We start with a 92-residue minibinder that sits against SufE, a cysteine desulfuration protein from Alkalimonas, using two helices, a strand and the neighbouring loops.

The target's sequence: MLFRLASTIDLTAEALRQVEQSLPELAQQGHWQERYRRLMQLAKQLPVIPEEHRPTSALIDGCESRAWLMHYHDGATDKHYFLFESDARIVKALLAVLLCQINGMSTEELKSTKLEQCLQRLHLTQHLSQSRARGLTAVIQRLKKIQSS

The starting binder's sequence: MRLRDAIGDPRALARYARRLRRRYARRIRRAVRRGASDRRLRRILLRAADELMAVIDHEEDAIPELQRLERELAAIGLRVEFQPNGAVFFRR

Co-folded model of the target and the binder:
């Protein structure tokens, strides 16, 4: 499949909108197992980014599961877009919950966003093993650098 | 087959989770019959959680196997709640 950055950004944005629209219903699930199942199924809409198209600088180093975060700023529209991947599908799905809340933001909107509050959606902090917590924390640190640049 | 060999193959991951569930159900039933302590049961359950959650990290179709394990253990009087962070609560 031919990788095209612009169309991949658009496909990711559409999948993230669907994740965001589903968050209230997902939050109402009383069982974490069903919430995870639905979220992972919904995240299948995210495009797969082949490894050869992931810059080495995108890698966010974790102990067990690797994650990649790619950031693009469209200067003409002042909108910030994100592409992301992980070795573990649950990690990619959790990244989708985090990133759906900021994808497509202007610079001013992004700078004013409290990223720790975004992690509270779907009670993500209650679901963190040490491995998942390290991965998400590393992504948050990368996003904070983007906020300050 | 190891977990790493099944990553990327949803049906293989689901089959792997089914094998794990059957193996741990058998081990825990045997331990209960032999009068295992709560400490020993918790150790086996933590191992089961660790292995099944590792499959679930890659394939949501493995989640029903975790749920089936909970039901099978309840049928022998052991109420178990697996948590997403790897914790296990149980009582007899």
């Amino acid at each position: 499949m031919l990788f095209r950055l612009a169309s991949t950004i658009d496909l990711t944005a559409e999948a993230l909108r669907q994740v965001e629209q589903s968050l209230p219903e997902l939050a109402q699930q009383g069982h974490w197992q069903e919430r995870y199942r639905r979220l992972m199924q919904l995240a299948k809409q995210l495009p797969v980014i082949p490894e050869e198209h992931r810059p080495t600088s995108a890698l966010i180093d974790g102990c067990e599961s690797r994650a990649w975060l790619m950031h693009y700023h469209d200067g003409a529209t002042d909108k910030h877009y994100f592409l992301f991947e992980s070795d573990a599908r649950i990690v990619k799905a959790l990244l989708a919950v985090l990133l759906c809340q900021i994808n497509g933001m202007s610079t001013e909107e992004l700078k004013s966003t409290k990223l720790e509050q975004c992690l509270q959606r779907l009670h993500l902090t209650q679901h963190l093993s040490q491995s998942r917590a390290r991965g998400l924390t590393a992504v948050i640190q990368r996003l904070k650098k983007i906020q300050s640049s | 087959m190891r977990l790493r060999d099944a990553i990327g193959d949803p049906r293989a991951l689901a089959r792997y989770a089914r094998r794990l569930r059957r193996r741990y159900a058998r081990r825990i039933r045997r331990a209960v019959r032999r009068g295992a302590s709560d400490r020993r049961l918790r150790r086996i359950l933590l191992r089961a959680a660790d292995e099944l959650m590792a499959v679930i990290d890659h394939e949501e179709d493995a989640i029903p196997e975790l749920q089936r394990l909970e039901r099978e253990l309840a049928a022998i009087g052991l109420r178990v709640e697996f948590q997403p962070n790897g914790a296990v609560f149980f009582r007899r």

Binder residues D57, H58, E59 and E60 meet a largely basic patch around the target's K44, R89 and R132. The binder's third helix runs past target Q33 and R37, while its M53, L66, F82 and P84 gather around target W32. Every structure and outcome here is a computer prediction, not a lab measurement. Edits always name binder residues, and the partners they touch are the target's.

We begin with P84->A. This loop proline rests against W32, Y36 and H127, and its backbone hydrogen-bonds to R132. With the edit included, the binder is predicted to track the running best closely. Alanine loses only Y36, suggesting that this contact matters little. We keep the starting design.

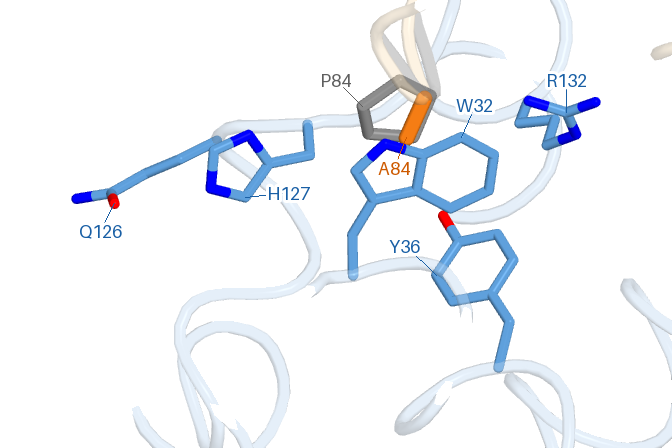
P84->A beside target W32, Y36, H127 and R132, with the old side chain gray, the new one orange and target residues blue. Here and below, any dashes link polar atoms that lie close in one sampled model; some don't hold up in repeat predictions, and the text doesn't count them.

Round two is I56->Q, in the second helix, where isoleucine only grazes M40. The edit appears severely detrimental to predicted binding. No reliable bound arrangement emerges. So light a contact hardly explains that; perhaps the hydrophobic side chain supports the binder's own fold.

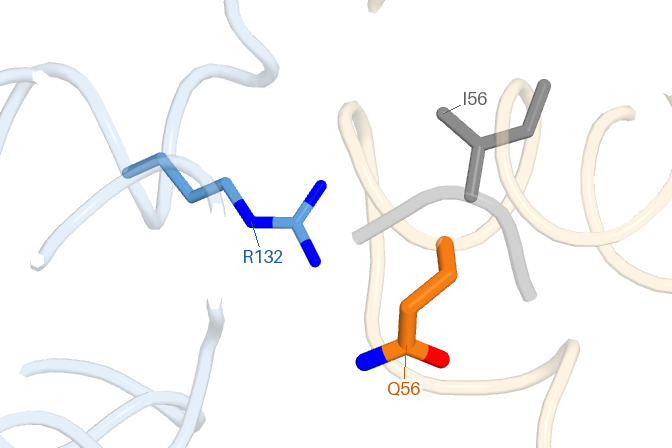
I56->Q with target R132.

Next come E70->K and N85->Y together. E70, in the third helix, hydrogen-bonds to Q33, and the loop residue N85 brushes the stretch from Q126 to S129. The pair is predicted to weaken binding drastically. The binder has no dependable placement, and either the reversed charge or the bulky ring could be responsible.

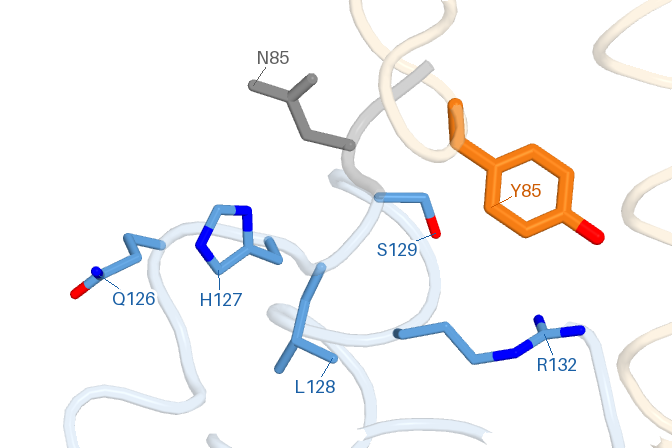
N85->Y near target Q126, H127, L128, S129 and R132.

Round four is L66->Q, at a third-helix leucine lying against W32. After the edit, the predicted affinity is about the same. Glutamine still leans on W32 and adds a hydrogen bond to Q33, which may offset the cost of a more polar side chain. Leucine stays.

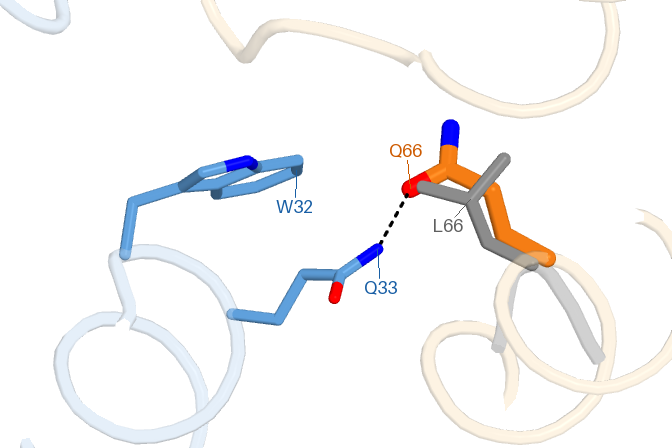
L66->Q with target W32 and Q33.

Now we pair I63->Y with E70->K. I63, in the third helix, nestles against Q33, Y36 and R37, and E70 has its bond to Q33. Placed in the running best, these edits shift predicted binding very unfavorably. No convincing complex forms. Tyrosine may be too large for the isoleucine's space, but the lysine confounds that reading.

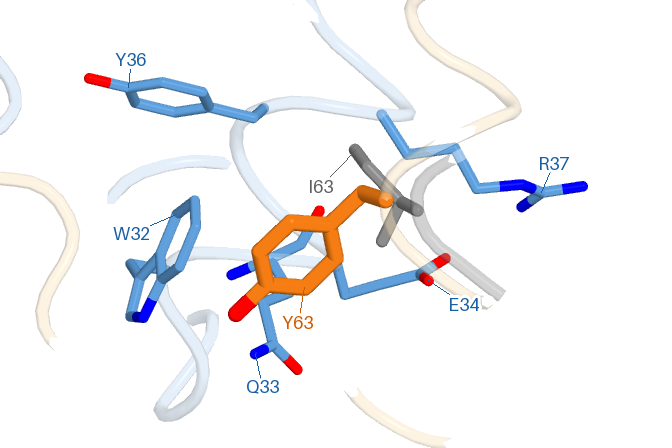
I63->Y, laid onto the earlier design's pose, among target W32, Q33, E34, Y36 and R37.

Round six combines M53->W and E60->Q. M53 touches W32 from the second helix. E60, early in the third, lies against R37, M40 and Q41 and forms salt bridges with K44 and R89. What the pair does, basically, is slash predicted binding. The binder finds no trustworthy position. Glutamine lacks the charge for those bridges and tryptophan could crowd W32, so both are suspects.

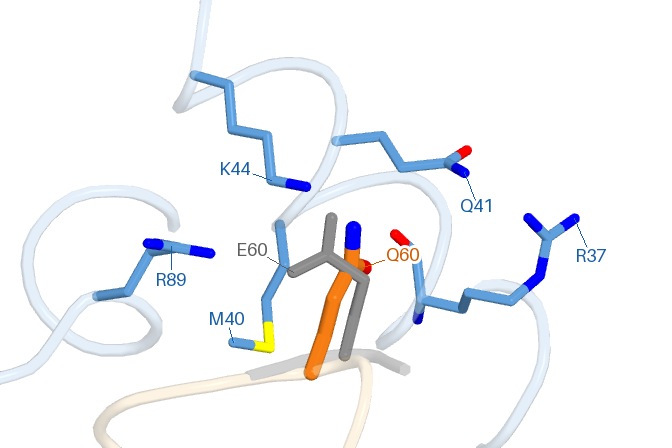
E60->Q with target R37, M40, Q41, K44 and R89.

Then we take E60->F with I63->Q, replacing the glutamate that bridges K44 and R89 and the isoleucine against Q33, Y36 and R37. With both included, the binder is expected to underperform the running best by a wide margin. Its placement is again uncertain. Losing the charge, losing hydrophobic packing, or both could account for this.

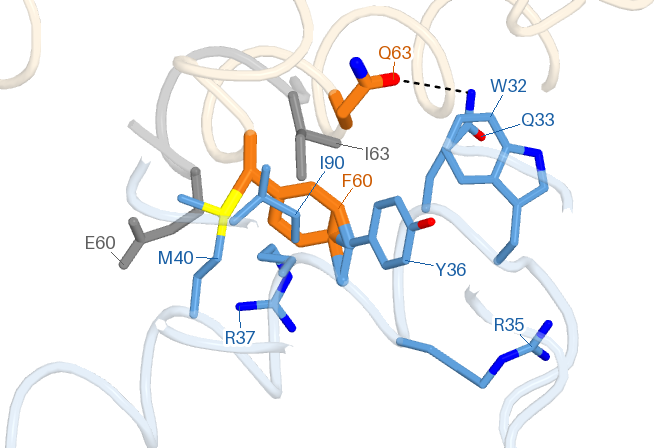
E60->F and I63->Q near target Q33, Y36, R37, M40 and I90.

Round eight is E70->K alone, at the hydrogen bond to Q33. It appears detrimental to predicted binding. Lysine finds no lasting partner, and binder E60 slips off Q41, although binder N85 gains contact with H127. Positive charge may be unwelcome on a helix facing R37. The drop is smaller than in rounds three and five, so the accompanying edits probably added harm there.

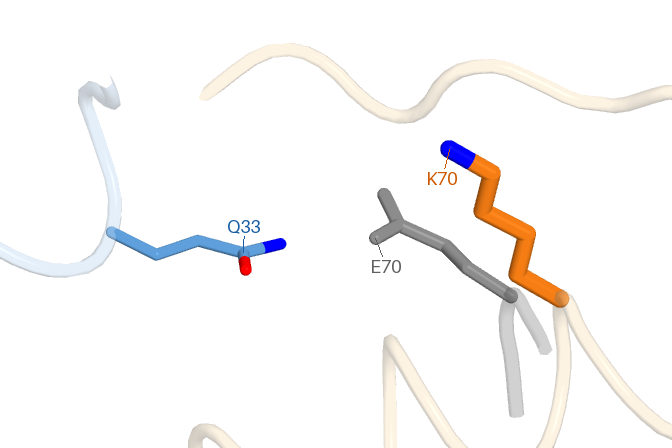
E70->K with target Q33.

Next is P64->D, at a third-helix proline with no stable target contact. In our computational screen, it is predicted to strengthen binding. Aspartate forms a salt bridge with R37, and binder Q67 gains a hydrogen bond to the same arginine. Giving that positive side chain two new partners probably explains the gain. We carry P64->D forward in the new running best.

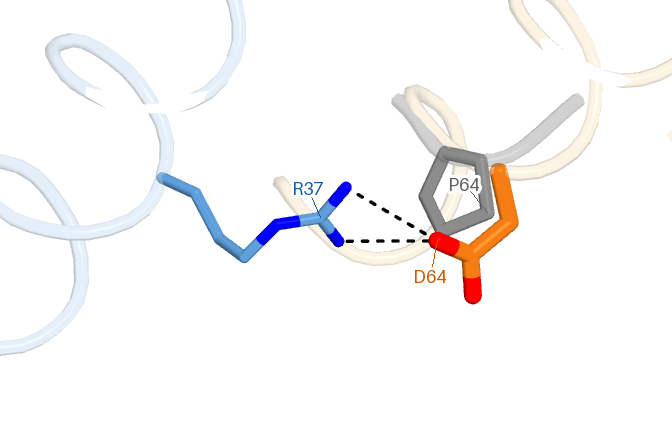
P64->D with target R37.

Round ten is E70->L, again replacing the glutamate bonded to Q33. After the edit, the predicted affinity is lower. Leucine only skims Q33, and a new contact between binder L66 and Q33 does not compensate. A greasy side chain seems a poor match for this polar spot.

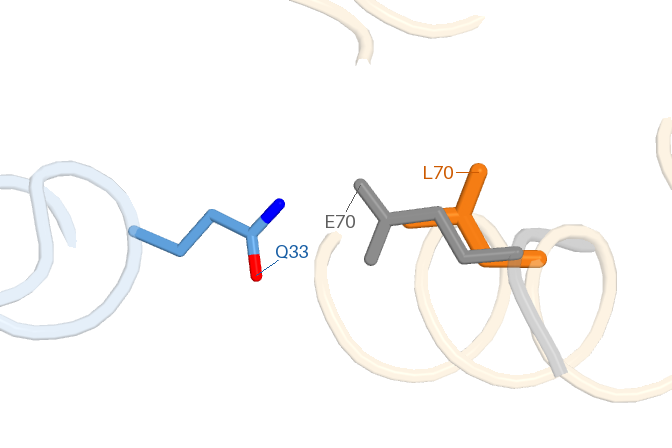
E70->L with target Q33.

We return to E70->K, now with D64 present and E70 still bonded to Q33. Placed in this running best, it shifts predicted binding unfavorably. Lysine makes no persistent contact, and binder Q67 loses its hydrogen bonds to Q33, E34 and R37. The disturbance apparently reaches a turn back along the helix.

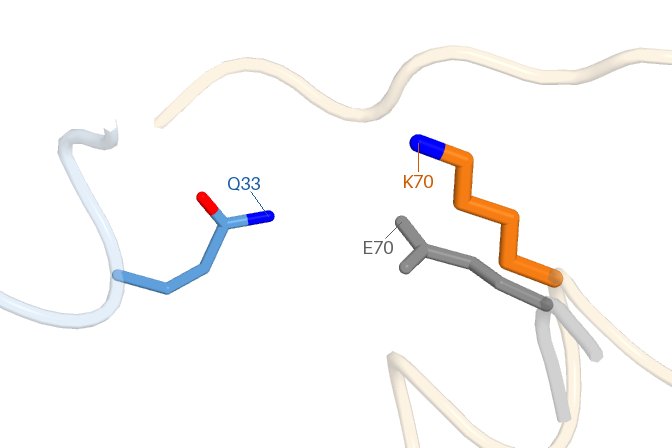
E70->K with target Q33.

Round twelve takes F82->Y and Q83->R, both in the strand. F82 hydrogen-bonds to W32 through its backbone, and Q83 lightly touches W32. What these edits do, basically, is reduce predicted binding. Tyrosine retains the backbone bond, and arginine brushes W32 and H127. The contacts do not explain the loss, and we cannot assign it to either edit.

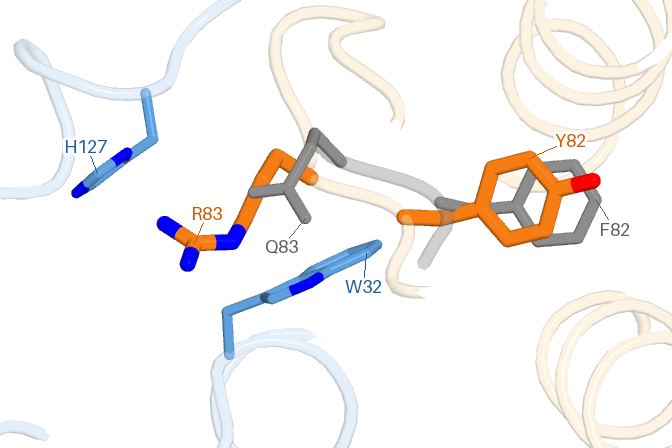
F82->Y and Q83->R with target W32 and H127.

Now we combine R42->E and P84->A. R42, in the second helix, has no regular target partner, while P84 rests on W32, Y36 and H127. As long as both are included, the binder is predicted to outbind the running best. E42 makes no stable contact either, and alanine keeps W32 and H127 but drops Y36, so the contacts offer no explanation. Trimming the arginine-rich binder's positive charge might help against a basic surface. P84->A was neutral earlier, but neither edit is isolated in this background. Both go forward.

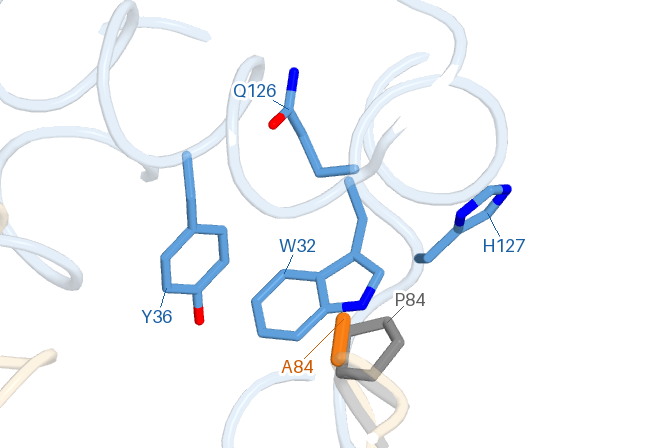
P84->A with target W32, Y36, Q126 and H127.

Round fourteen pairs E70->Q with R79->E. E70 bonds to Q33, and the strand residue R79 has no consistent target contact. The pair appears inconsequential for predicted binding. Neither new residue holds a target partner, so the Q33 bond itself seems dispensable here. Position 70 may simply need to be polar without being positive. We adopt neither edit.

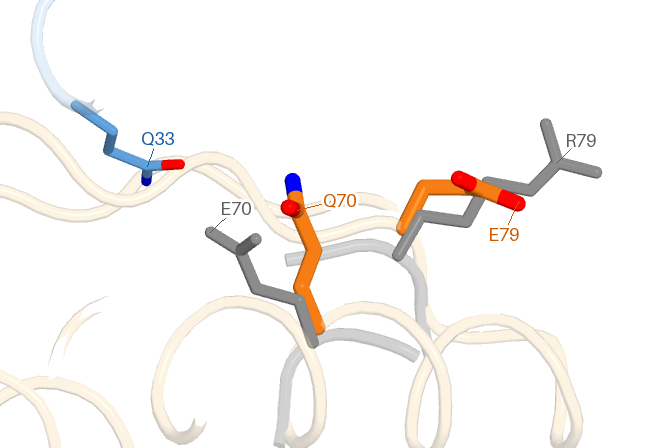
E70->Q and R79->E, with target Q33.

Then comes R79->E alone, at that same unengaged strand position. It is predicted to leave binding essentially unchanged. Glutamate also makes no lasting contact. This suggests that E70->Q was itself tolerated, and that removing positive charge does not help everywhere. The running best stands.

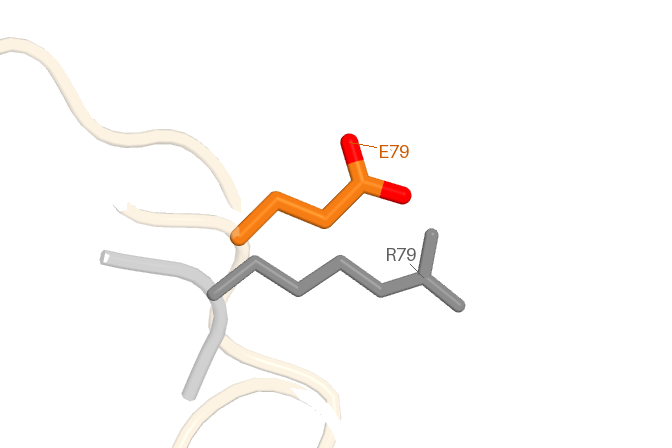
R79->E, with no target residue close enough to be drawn.

The overall best is the design from round thirteen, carrying R42->E, P64->D and P84->A. Its interface is modelled with confidence, and it is predicted to bind far better than the start.

Its sequence: MRLRDAIGDPRALARYARRLRRRYARRIRRAVRRGASDRRLERILLRAADELMAVIDHEEDAIDELQRLERELAAIGLRVEFQANGAVFFRR

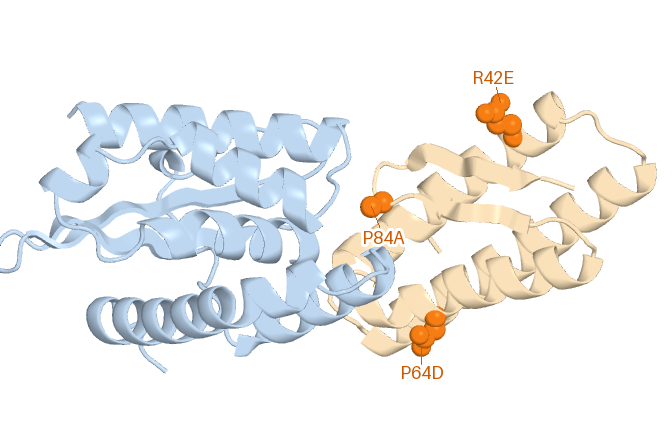
The whole final complex, with the target pale blue, the binder pale orange and the side chains that differ from the start as orange spheres.

So what does this target want? The predictions favor acidic binder residues facing its basic ones: D57 at R132, E59 at R89, E60 at K44 and R89, and D64 at R37, though only the last was tested alone. They favor keeping H58 against the target's D87 to R89 stretch, and polar Q67 bonding to Q33, E34 and R37. Around target W32 and Q33, the favored design retains hydrophobic M53, I63 and F82, accepts leucine or glutamine at 66, and has a small side chain at 84. Binder position 70 suits glutamate or glutamine, and isoleucine is worth keeping at 56.

The predictions argue against lysine or leucine at 70 and glutamine at 56. They also counsel caution, from paired edits only, about removing the charge at 60, replacing I63, putting large aromatics at 53 or 85, and combining tyrosine at 82 with arginine at 83.